A binder for this site on a DUF4352 domain-containing protein from Streptomyces faces a mixed chemical problem. The surface is mostly loops, where aromatic and aliphatic side chains that favor burial lie beside acidic groups that need water or a polar partner.

The target sequence: MRHTPAAATAVLLLAGLAACGTRADGGSTSASASPEPSISSSTPNTEPTETAPTVWAMGESWAFESTGQDNYQGDVAVLDYKQGIKSVVSASEESGTEGYEWAYIELKTCSITGTFIADWTPWSLAYTDGSRVDPSSTTYRDFPKPEYPGETTLTSGKCVRGKLVFAVPSDSRPDTVVYAPFGLDIPQEWTVPTTG

The starting binder, a 123-residue nanobody: QVQLQESGGGLVQAGDSLRLSCAASGRAFRRYPMGWFRQAPGKEREFVAASGIVEYYADSVKGRFTISRNNAKNTVYLQMNSLKPEDTAVYYCVAVRGSGGGTPEDPASYDYWGQGTQVTVSS

Predicted complex (target, then binder):
């Protein structure tokens, strides 16, 4: 329910149509245009359809919140994927396998409320054959900037944005970028464009 | 290959405190989500605490145990205060390989397990 994208003016239907019993006092239409989303929105709810994880286009944000005794809300987006980036150090050497090259994703992670850690560990690239590639364990000075931090604590209202580098096979592209933080149950994925 | 080395176990009296440490070592190590499980005689392994994007605790230890981490040393700690006889168990350090993911309370989420260190709390 991220922001009931403006289209969710439909929300109004639900609440308001209760004729008499409406929050007649309520009267405010929310949906539009608060630059900030209605705070502390809401329900993640899920009719749990055991379907595949939700998949996003590059640039779209996924909002999450704690489901237990912790109190935090954040959002995350994969903004870009680039493959074939240069470095003075070979991706083949890093991977131990010939035919590899460097790639990056650009990420943005924000705390809406509460405090949590942003780091590299939840991120991977997934391929159609089922293989996964983790972020490079080594970084080099000529990797693209700014770098997504290896670990940082985000407090309410703070964001980090940067690039995270992978050694990948030069003859293929990943299908998706996967975000699977430890402790959140449902992985999220961003489709990697077939060209770009 | 990651290796986990626990230390700090021992025999204490009810009400005492004890601090466990677990160091992760191995090639290409960067950071892993890490945590602690315990197993009392005759019982299944039980989740105690884990350090992920936040800290997770079993209900039975909340408020008494604190997990913390020194990333420069790749070490996780479990500070155990107000110990009770029912805290008697072998305590295992655990870690998740690679990209993370999983449910902290589920032992299957963890790829690496230490040898364990005994904690005995006498009344």
């Amino acid at each position: 329910m991220r922001h009931t994208p403006a289209a969710a003016t439909a929300v109004l239907l639900l609440a308001g149509l209760a004729a008499c019993g409406t929050r007649a006092d309520g009267g405010s239409t929310s949906a539009s245009a608060s630059p900030e989303p209605s705070i502390s929105s809401s329900t993640p709810n899920t009719e749990p359809t055991e379907t595949a994880p939700t998949v996003w286009a590059m640039g779209e944000s996924w909002a999450f919140e704690s489901t237990g005794q912790d109190n935090y809300q954040g959002d995350v987006a994969v903004l870009d994927y680039k493959q074939g980036i240069k470095s003075v150090v070979s991706a083949s050497e890093e991977s131990g396998t010939e035919g590899y090259e460097w790639a990056y994703i650009e990420l943005k992670t924000c705390s809406i409320t509460g405090t949590f850690i942003a780091d590299w560990t939840p991120w991977s690239l997934a391929y159609t054959d089922g293989s996964r590639v983790d972020p490079s364990s080594t970084t080099y000075r000529d990797f693209p900037k700014p770098e997504y931090p290896g670990e940082t604590t985000l407090t309410s209202g703070k964001c980090v944005r940067g690039k995270l580098v992978f050694a990948v096979p030069s003859d293929s592209r990943p299908d998706t970028v996967v975000y699977a933080p430890f402790g959140l149950d449902i992985p999220q994925e961003w489709t990697v464009p077939t060209t770009g | 290959q990651v290796q986990l080395q626990e230390s700090g176990g021992g025999l204490v009296q009810a009400g005492d405190s004890l601090r466990l440490s677990c160091a992760a070592s191995g090639r290409a190590f960067r950071r892993y989500p890490m945590g602690w499980f315990r197993q009392a005689p005759g019982k299944e392994r039980e989740f105690v605490a884990a350090s992920g994007i936040v800290e997770y605790y079993a209900d039975s230890v909340k408020g008494r145990f604190t997990i913390s981490r020194n990333n420069a040393k790749n070490t996780v700690y479990l500070q155990m205060n107000s110990l009770k006889p029912e805290d008697t168990a072998v305590y295992y350090c655990v870690a998740v390989r690679g990209s993370g993911g999983g449910t902290p309370e589920d032992p299957a989420s963890y790829d690496y397990w230490g040898q364990g260190t005994q904690v005995t709390v006498s009344s």

Every structure and outcome here came from a model's prediction, not an experiment. Residues are numbered sequentially along each chain, without an antibody numbering scheme.

## Variant 1: Tyr56 and Tyr110

The binder received leucine in place of Tyr56 in CDR2 and phenylalanine in place of Tyr110 in CDR3. Tyr56 had hydrogen-bonded to the backbone of target Phe182 and touched Gly183, while Tyr110 rested against Phe182.

Predicted affinity fell sharply relative to the starting design, and no reliable pose emerged. Leucine's side chain cannot make that hydrogen bond, but either change could have been responsible.

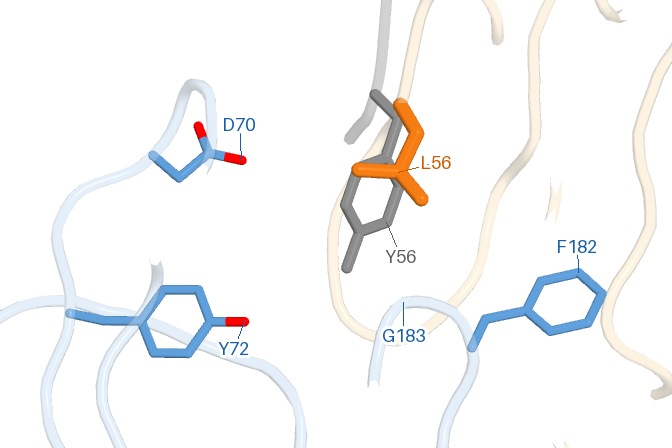
Leucine (orange) in place of Tyr56 (gray), with target Tyr72, Phe182 and Gly183 (blue). These views use one predicted model apiece and draw its polar contacts as dashes; the text counts only contacts that most of the models share.

## Variant 2: Tyr110

Valine in place of Tyr110 altered just one of the binder's contacts with target Phe182. This was predicted to impair binding, and the pose was uncertain. A short, branched side chain may not reach as far as the ring did.

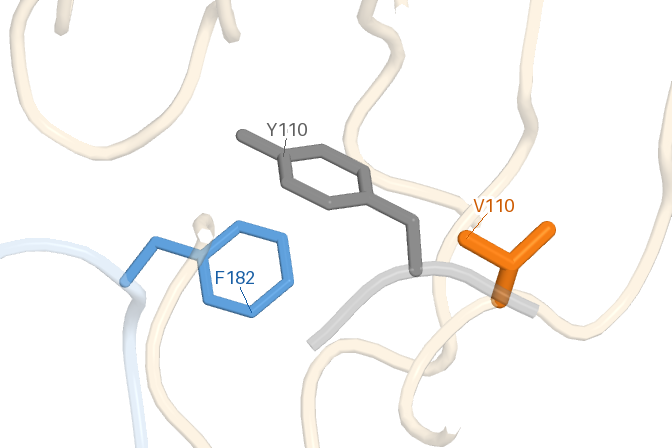
Valine in place of Tyr110, with target Phe182.

## Variant 3: Arg31 and Tyr110

Lysine in place of Arg31 in CDR1 came with asparagine in place of Tyr110, the neighbor of target Phe182. Arg31 had formed salt bridges with target Asp119 and Glu151.

Together they severely compromised computed affinity, leaving no dependable structure. Keeping the positive charge was not enough, perhaps because arginine's shape or tyrosine's ring mattered.

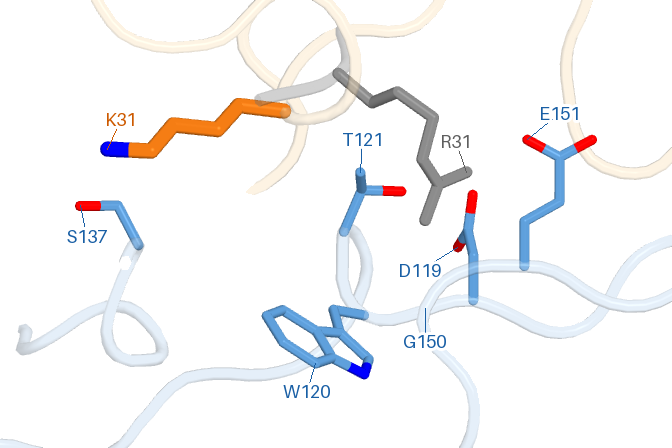
Lysine in place of Arg31, laid onto the earlier pose, with target Asp119 and Glu151.

## Variant 4: Arg31 and Ile53

Aspartate in place of Arg31 reversed the charge facing target Asp119 and Glu151. Serine in place of Ile53 changed a CDR2 residue that touched target Tyr72 and Leu184 and paired backbones with Ile117.

The interface was predicted to become much weaker, with no settled pose. Charge repulsion and lost hydrophobic contact were both plausible causes.

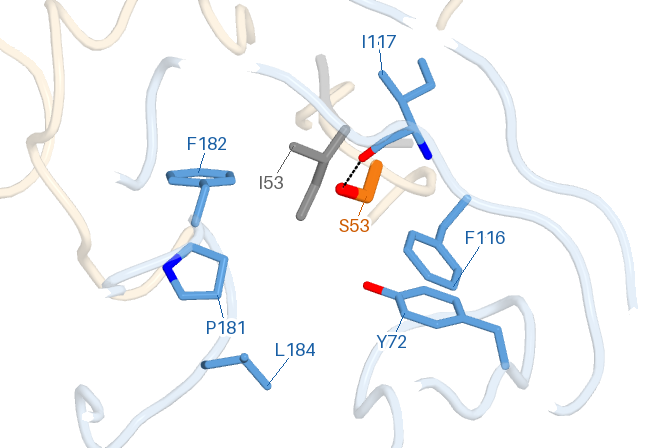
Serine in place of Ile53, with target Tyr72, Ile117 and Leu184.

## Variant 5: Tyr56 and Ser99

Next came arginine in place of Tyr56, beside target Phe182 and Gly183, and glycine in place of Ser99, which lay against target Pro122.

Expected affinity trailed that of the starting design, and the binder could not be placed reliably. Losing the ring or loosening CDR3 might have been the cost.

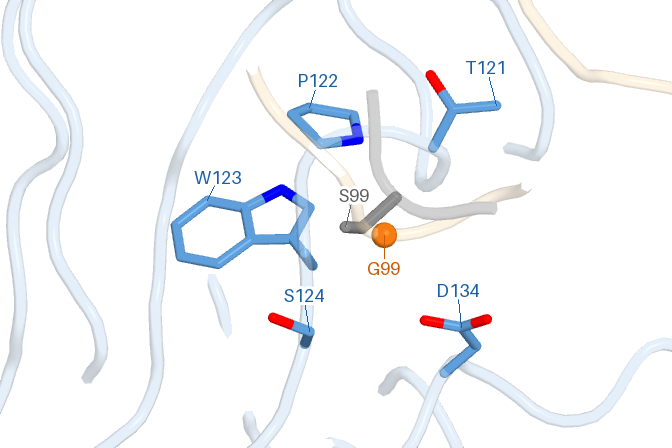
Glycine in place of Ser99, with target Thr121, Pro122 and Trp123.

## Variant 6: Val54 and Ser99

Methionine in place of Val54 and arginine in place of Ser99 lengthened two binder side chains. The valine had touched target Tyr72 and Phe116, and the serine target Pro122.

Modelled affinity decreased. Crowding was possible, though the pose was too uncertain to show it.

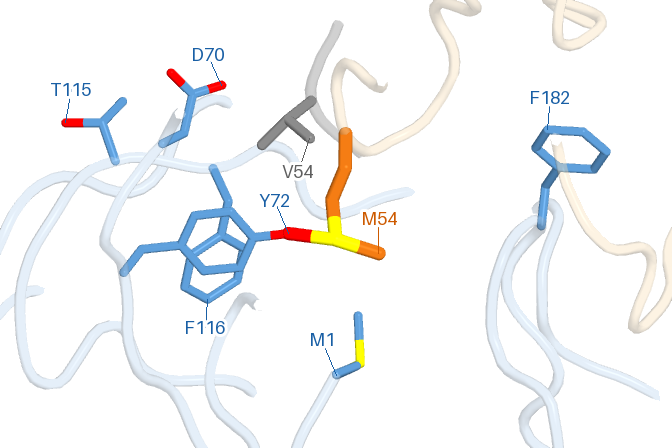
Methionine in place of Val54, with target Tyr72 and Phe116.

## Variant 7: Arg31 and Ser109

This variant had phenylalanine in place of Arg31, the partner of target Asp119 and Glu151, and aspartate in place of Ser109, which grazed target Phe182.

The pair was expected to weaken binding and yielded no trustworthy pose. Phenylalanine cannot form salt bridges, and aspartate may have been poorly suited beside an aromatic ring.

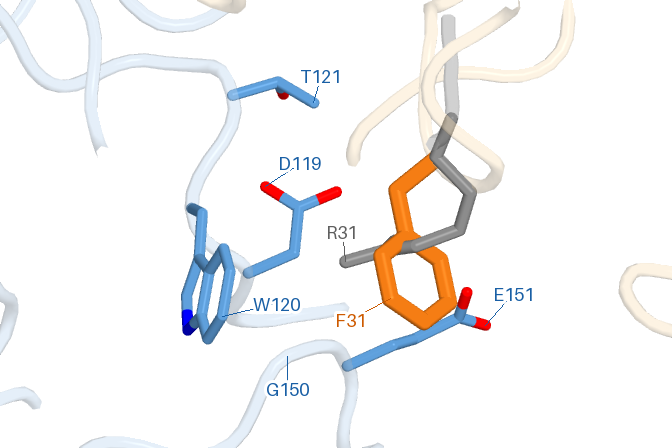
Phenylalanine in place of Arg31, laid onto the earlier pose, with target Asp119 and Glu151.

## Variant 8: Ile53 and Glu55

CDR2 received leucine in place of Ile53 and leucine in place of Glu55. Ile53 had sat against target Tyr72 and Leu184, while Glu55 only brushed target Asp70.

Predicted affinity improved, making this the best design so far. Leu53 kept the old contacts, reached target Pro181 and added a backbone hydrogen bond with Phe182. Leu55 made no lasting contact. Elsewhere, binder Arg97 gained a salt bridge to target Asp134. Closer packing or the removal of a negative charge near Asp70 could have helped. Both changes were carried forward.

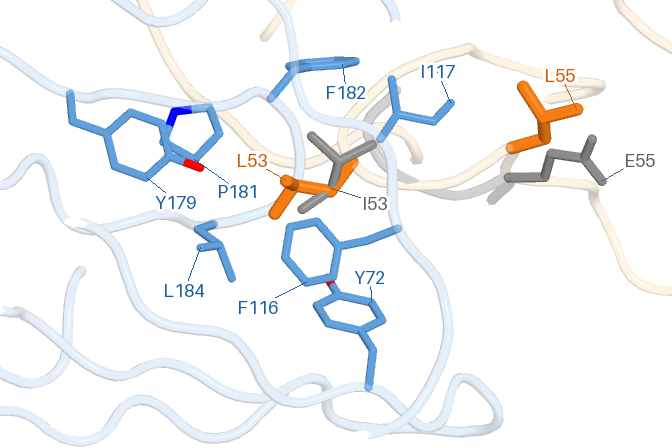
Leucines in place of Ile53 and Glu55, with target Tyr72, Pro181, Phe182 and Leu184.

## Variant 9: Ala58

Proline in place of Ala58 altered a CDR2 position with no stable target contact. The modelled interface became neither appreciably stronger nor weaker, and the change was not kept.

Proline also stayed clear of the target. Binder Arg97 and Thr103 lost their links to target Asp134 and Asp185, respectively, suggesting that these contributed little.

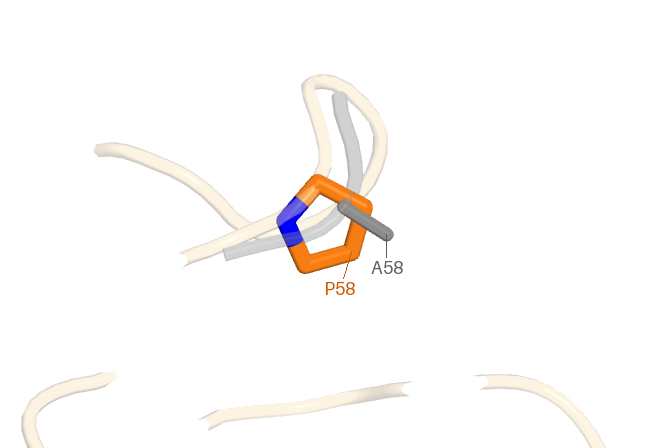
Proline in place of Ala58, with no target residue close enough to draw.

## Variant 10: Ala58 and Arg97

Proline in place of Ala58 returned, now with aspartate in place of Arg97, the CDR3 partner of target Asp134. Expected affinity roughly equaled that of the best design so far, which stayed unchanged.

Neither new residue held a target contact. Since proline alone had been neutral, the salt bridge appeared dispensable.

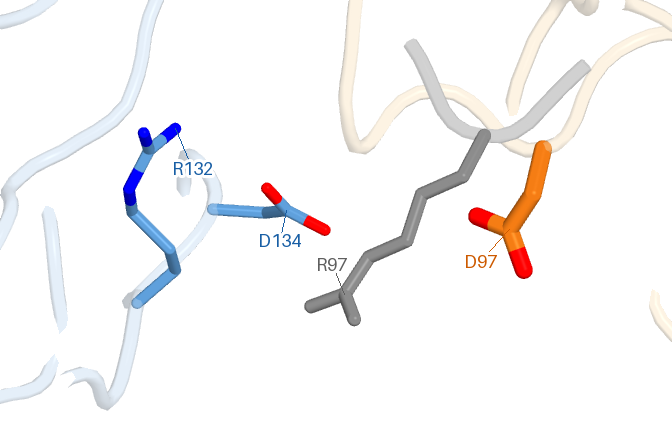
Aspartate in place of Arg97, with target Arg132 and Asp134.

## Variant 11: Pro33

Alanine in place of Pro33 changed a CDR1 residue that touched target Thr121 and Phe182. Predicted affinity increased greatly, and the change was kept.

Ala33 still met Phe182 but released Thr121. Binder Arg30 now lay against target Trp120 and made a backbone hydrogen bond to Thr121, while binder Arg31 reached target Asp134. Removing proline's rigid ring may have let CDR1 settle more closely onto the target.

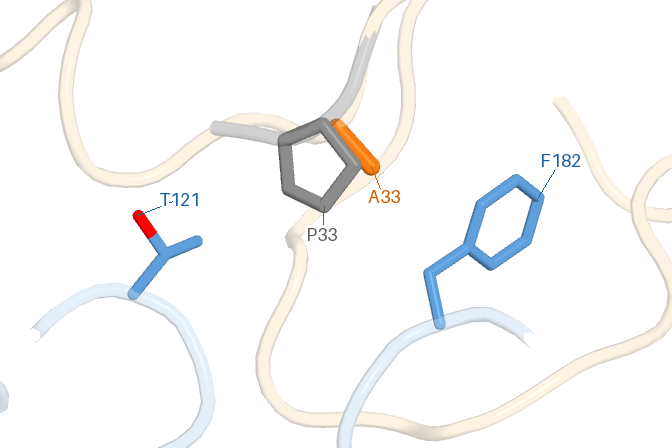
Alanine in place of Pro33, with target Thr121 and Phe182.

## Variant 12: Leu53 and Gly98

Isoleucine in place of Leu53 accompanied serine in place of Gly98 in CDR3. Leu53 by then nestled among target Phe64, Tyr72, Phe116, Pro181 and Leu184. Gly98 skimmed target Thr121, Phe182 and their neighbors.

The pair was predicted to improve binding, and both changes were carried forward. Ile53 kept the same contacts, while Ser98 pressed against Thr121 and formed a backbone hydrogen bond with Phe182. Binder Arg31 also gained a hydrogen bond to the backbone of target Pro135. The contacts hinted at a role for serine, but neither change was tested alone.

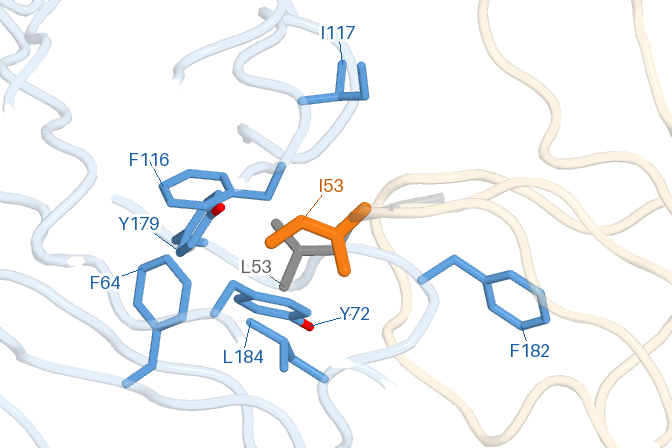
Isoleucine in place of Leu53, with target Phe64, Tyr72, Phe116 and Leu184.

## Variant 13: Arg30 and Arg97

The binder took glycine in place of Arg30 and lysine in place of Arg97. Arg30 had formed a salt bridge with target Asp119 and leaned on Trp120 and Thr121, while Arg97 paired with target Asp134.

Computed affinity was compromised. Lys97 preserved its salt bridge, whereas Gly30 scarcely reached Thr121. Given the earlier tolerance at position 97, losing Arg30 was the likelier cause.

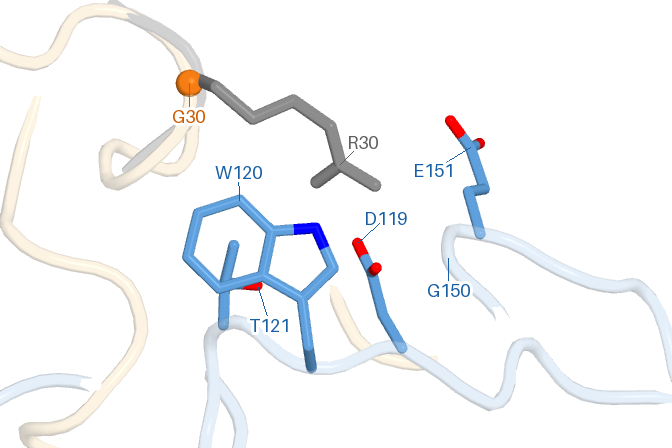
Glycine in place of Arg30, with target Asp119, Trp120 and Thr121.

## Variant 14: Ala33 and Ser98

Proline in place of Ala33 and glycine in place of Ser98 restored two original binder residues. Both outgoing residues had contacted target Phe182, and Ser98 also Thr121.

The interface was predicted to become far weaker. Gly98 lacked the backbone bond to Phe182, Pro33 touched Thr121 again, and binder Arg30 let go of target Asp119 and Trp120. This fit the idea that proline restrained CDR1, although glycine may have contributed.

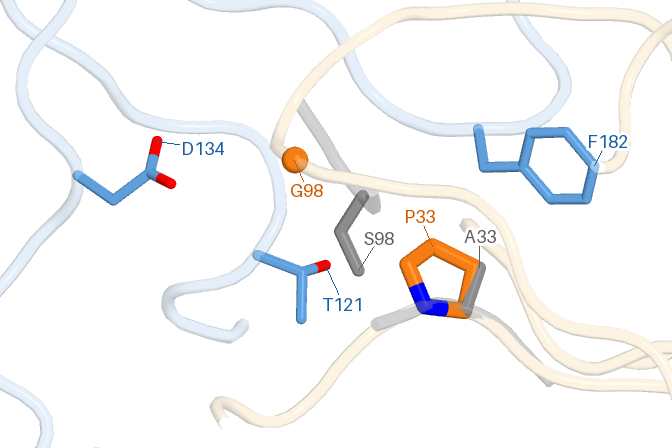
Glycine in place of Ser98 and proline in place of Ala33, with the old binder laid onto the new pose beside target Thr121, Asp134 and Phe182.

## Variant 15: Gly52

Methionine in place of Gly52 added a side chain where CDR2 lightly touched target Ile117 and Phe182. Expected affinity trailed far behind that of the best design so far.

Met52 lay against Phe182, but binder Ile53 lost its contacts with target Phe64 and Phe116 and its backbone bond to Phe182. The added bulk apparently displaced its neighbor.

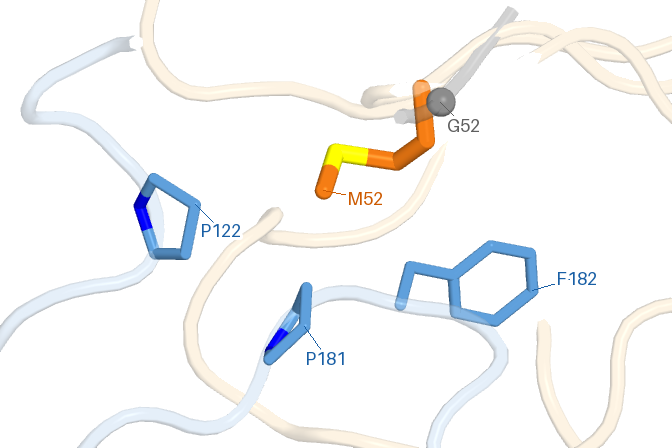
Methionine in place of Gly52, with target Pro122, Pro181 and Phe182.

## What this target wants

Variant 12 was the best overall, with a confidently modelled interface and much better predicted binding than the start. It carried alanine in place of Pro33, leucine in place of Glu55 and serine in place of Gly98.

Its sequence: QVQLQESGGGLVQAGDSLRLSCAASGRAFRRYAMGWFRQAPGKEREFVAASGIVLYYADSVKGRFTISRNNAKNTVYLQMNSLKPEDTAVYYCVAVRSSGGGTPEDPASYDYWGQGTQVTVSS

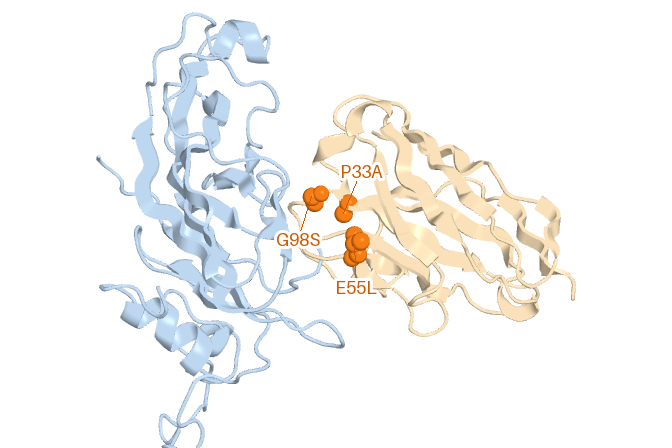
The final complex, with the target pale blue, the binder pale orange and side chains that differ from the start as orange spheres.

The predictions favored surrounding target Phe182 with binder Ala33, Val96, Pro104 and the aromatic Tyr110, while Ser98 and the glycines at 100 to 102 hydrogen-bonded to that loop's backbone. The neighboring hydrophobic patch suited isoleucine or leucine at binder position 53, flanked by Gly52 and Val54, with Tyr56 against target Gly183. In CDR1, they favored Arg30 for its charge and reach toward target Asp119 and Trp120, whereas the charge at binder position 97 seemed optional.

On the binder, the predictions argued against proline at 33, bulk at 52 and valine at 110. Replacing Arg30, Arg31, Val54, Tyr56 or Ser99, or making position 53 polar, also looked risky, though that evidence came only from paired changes.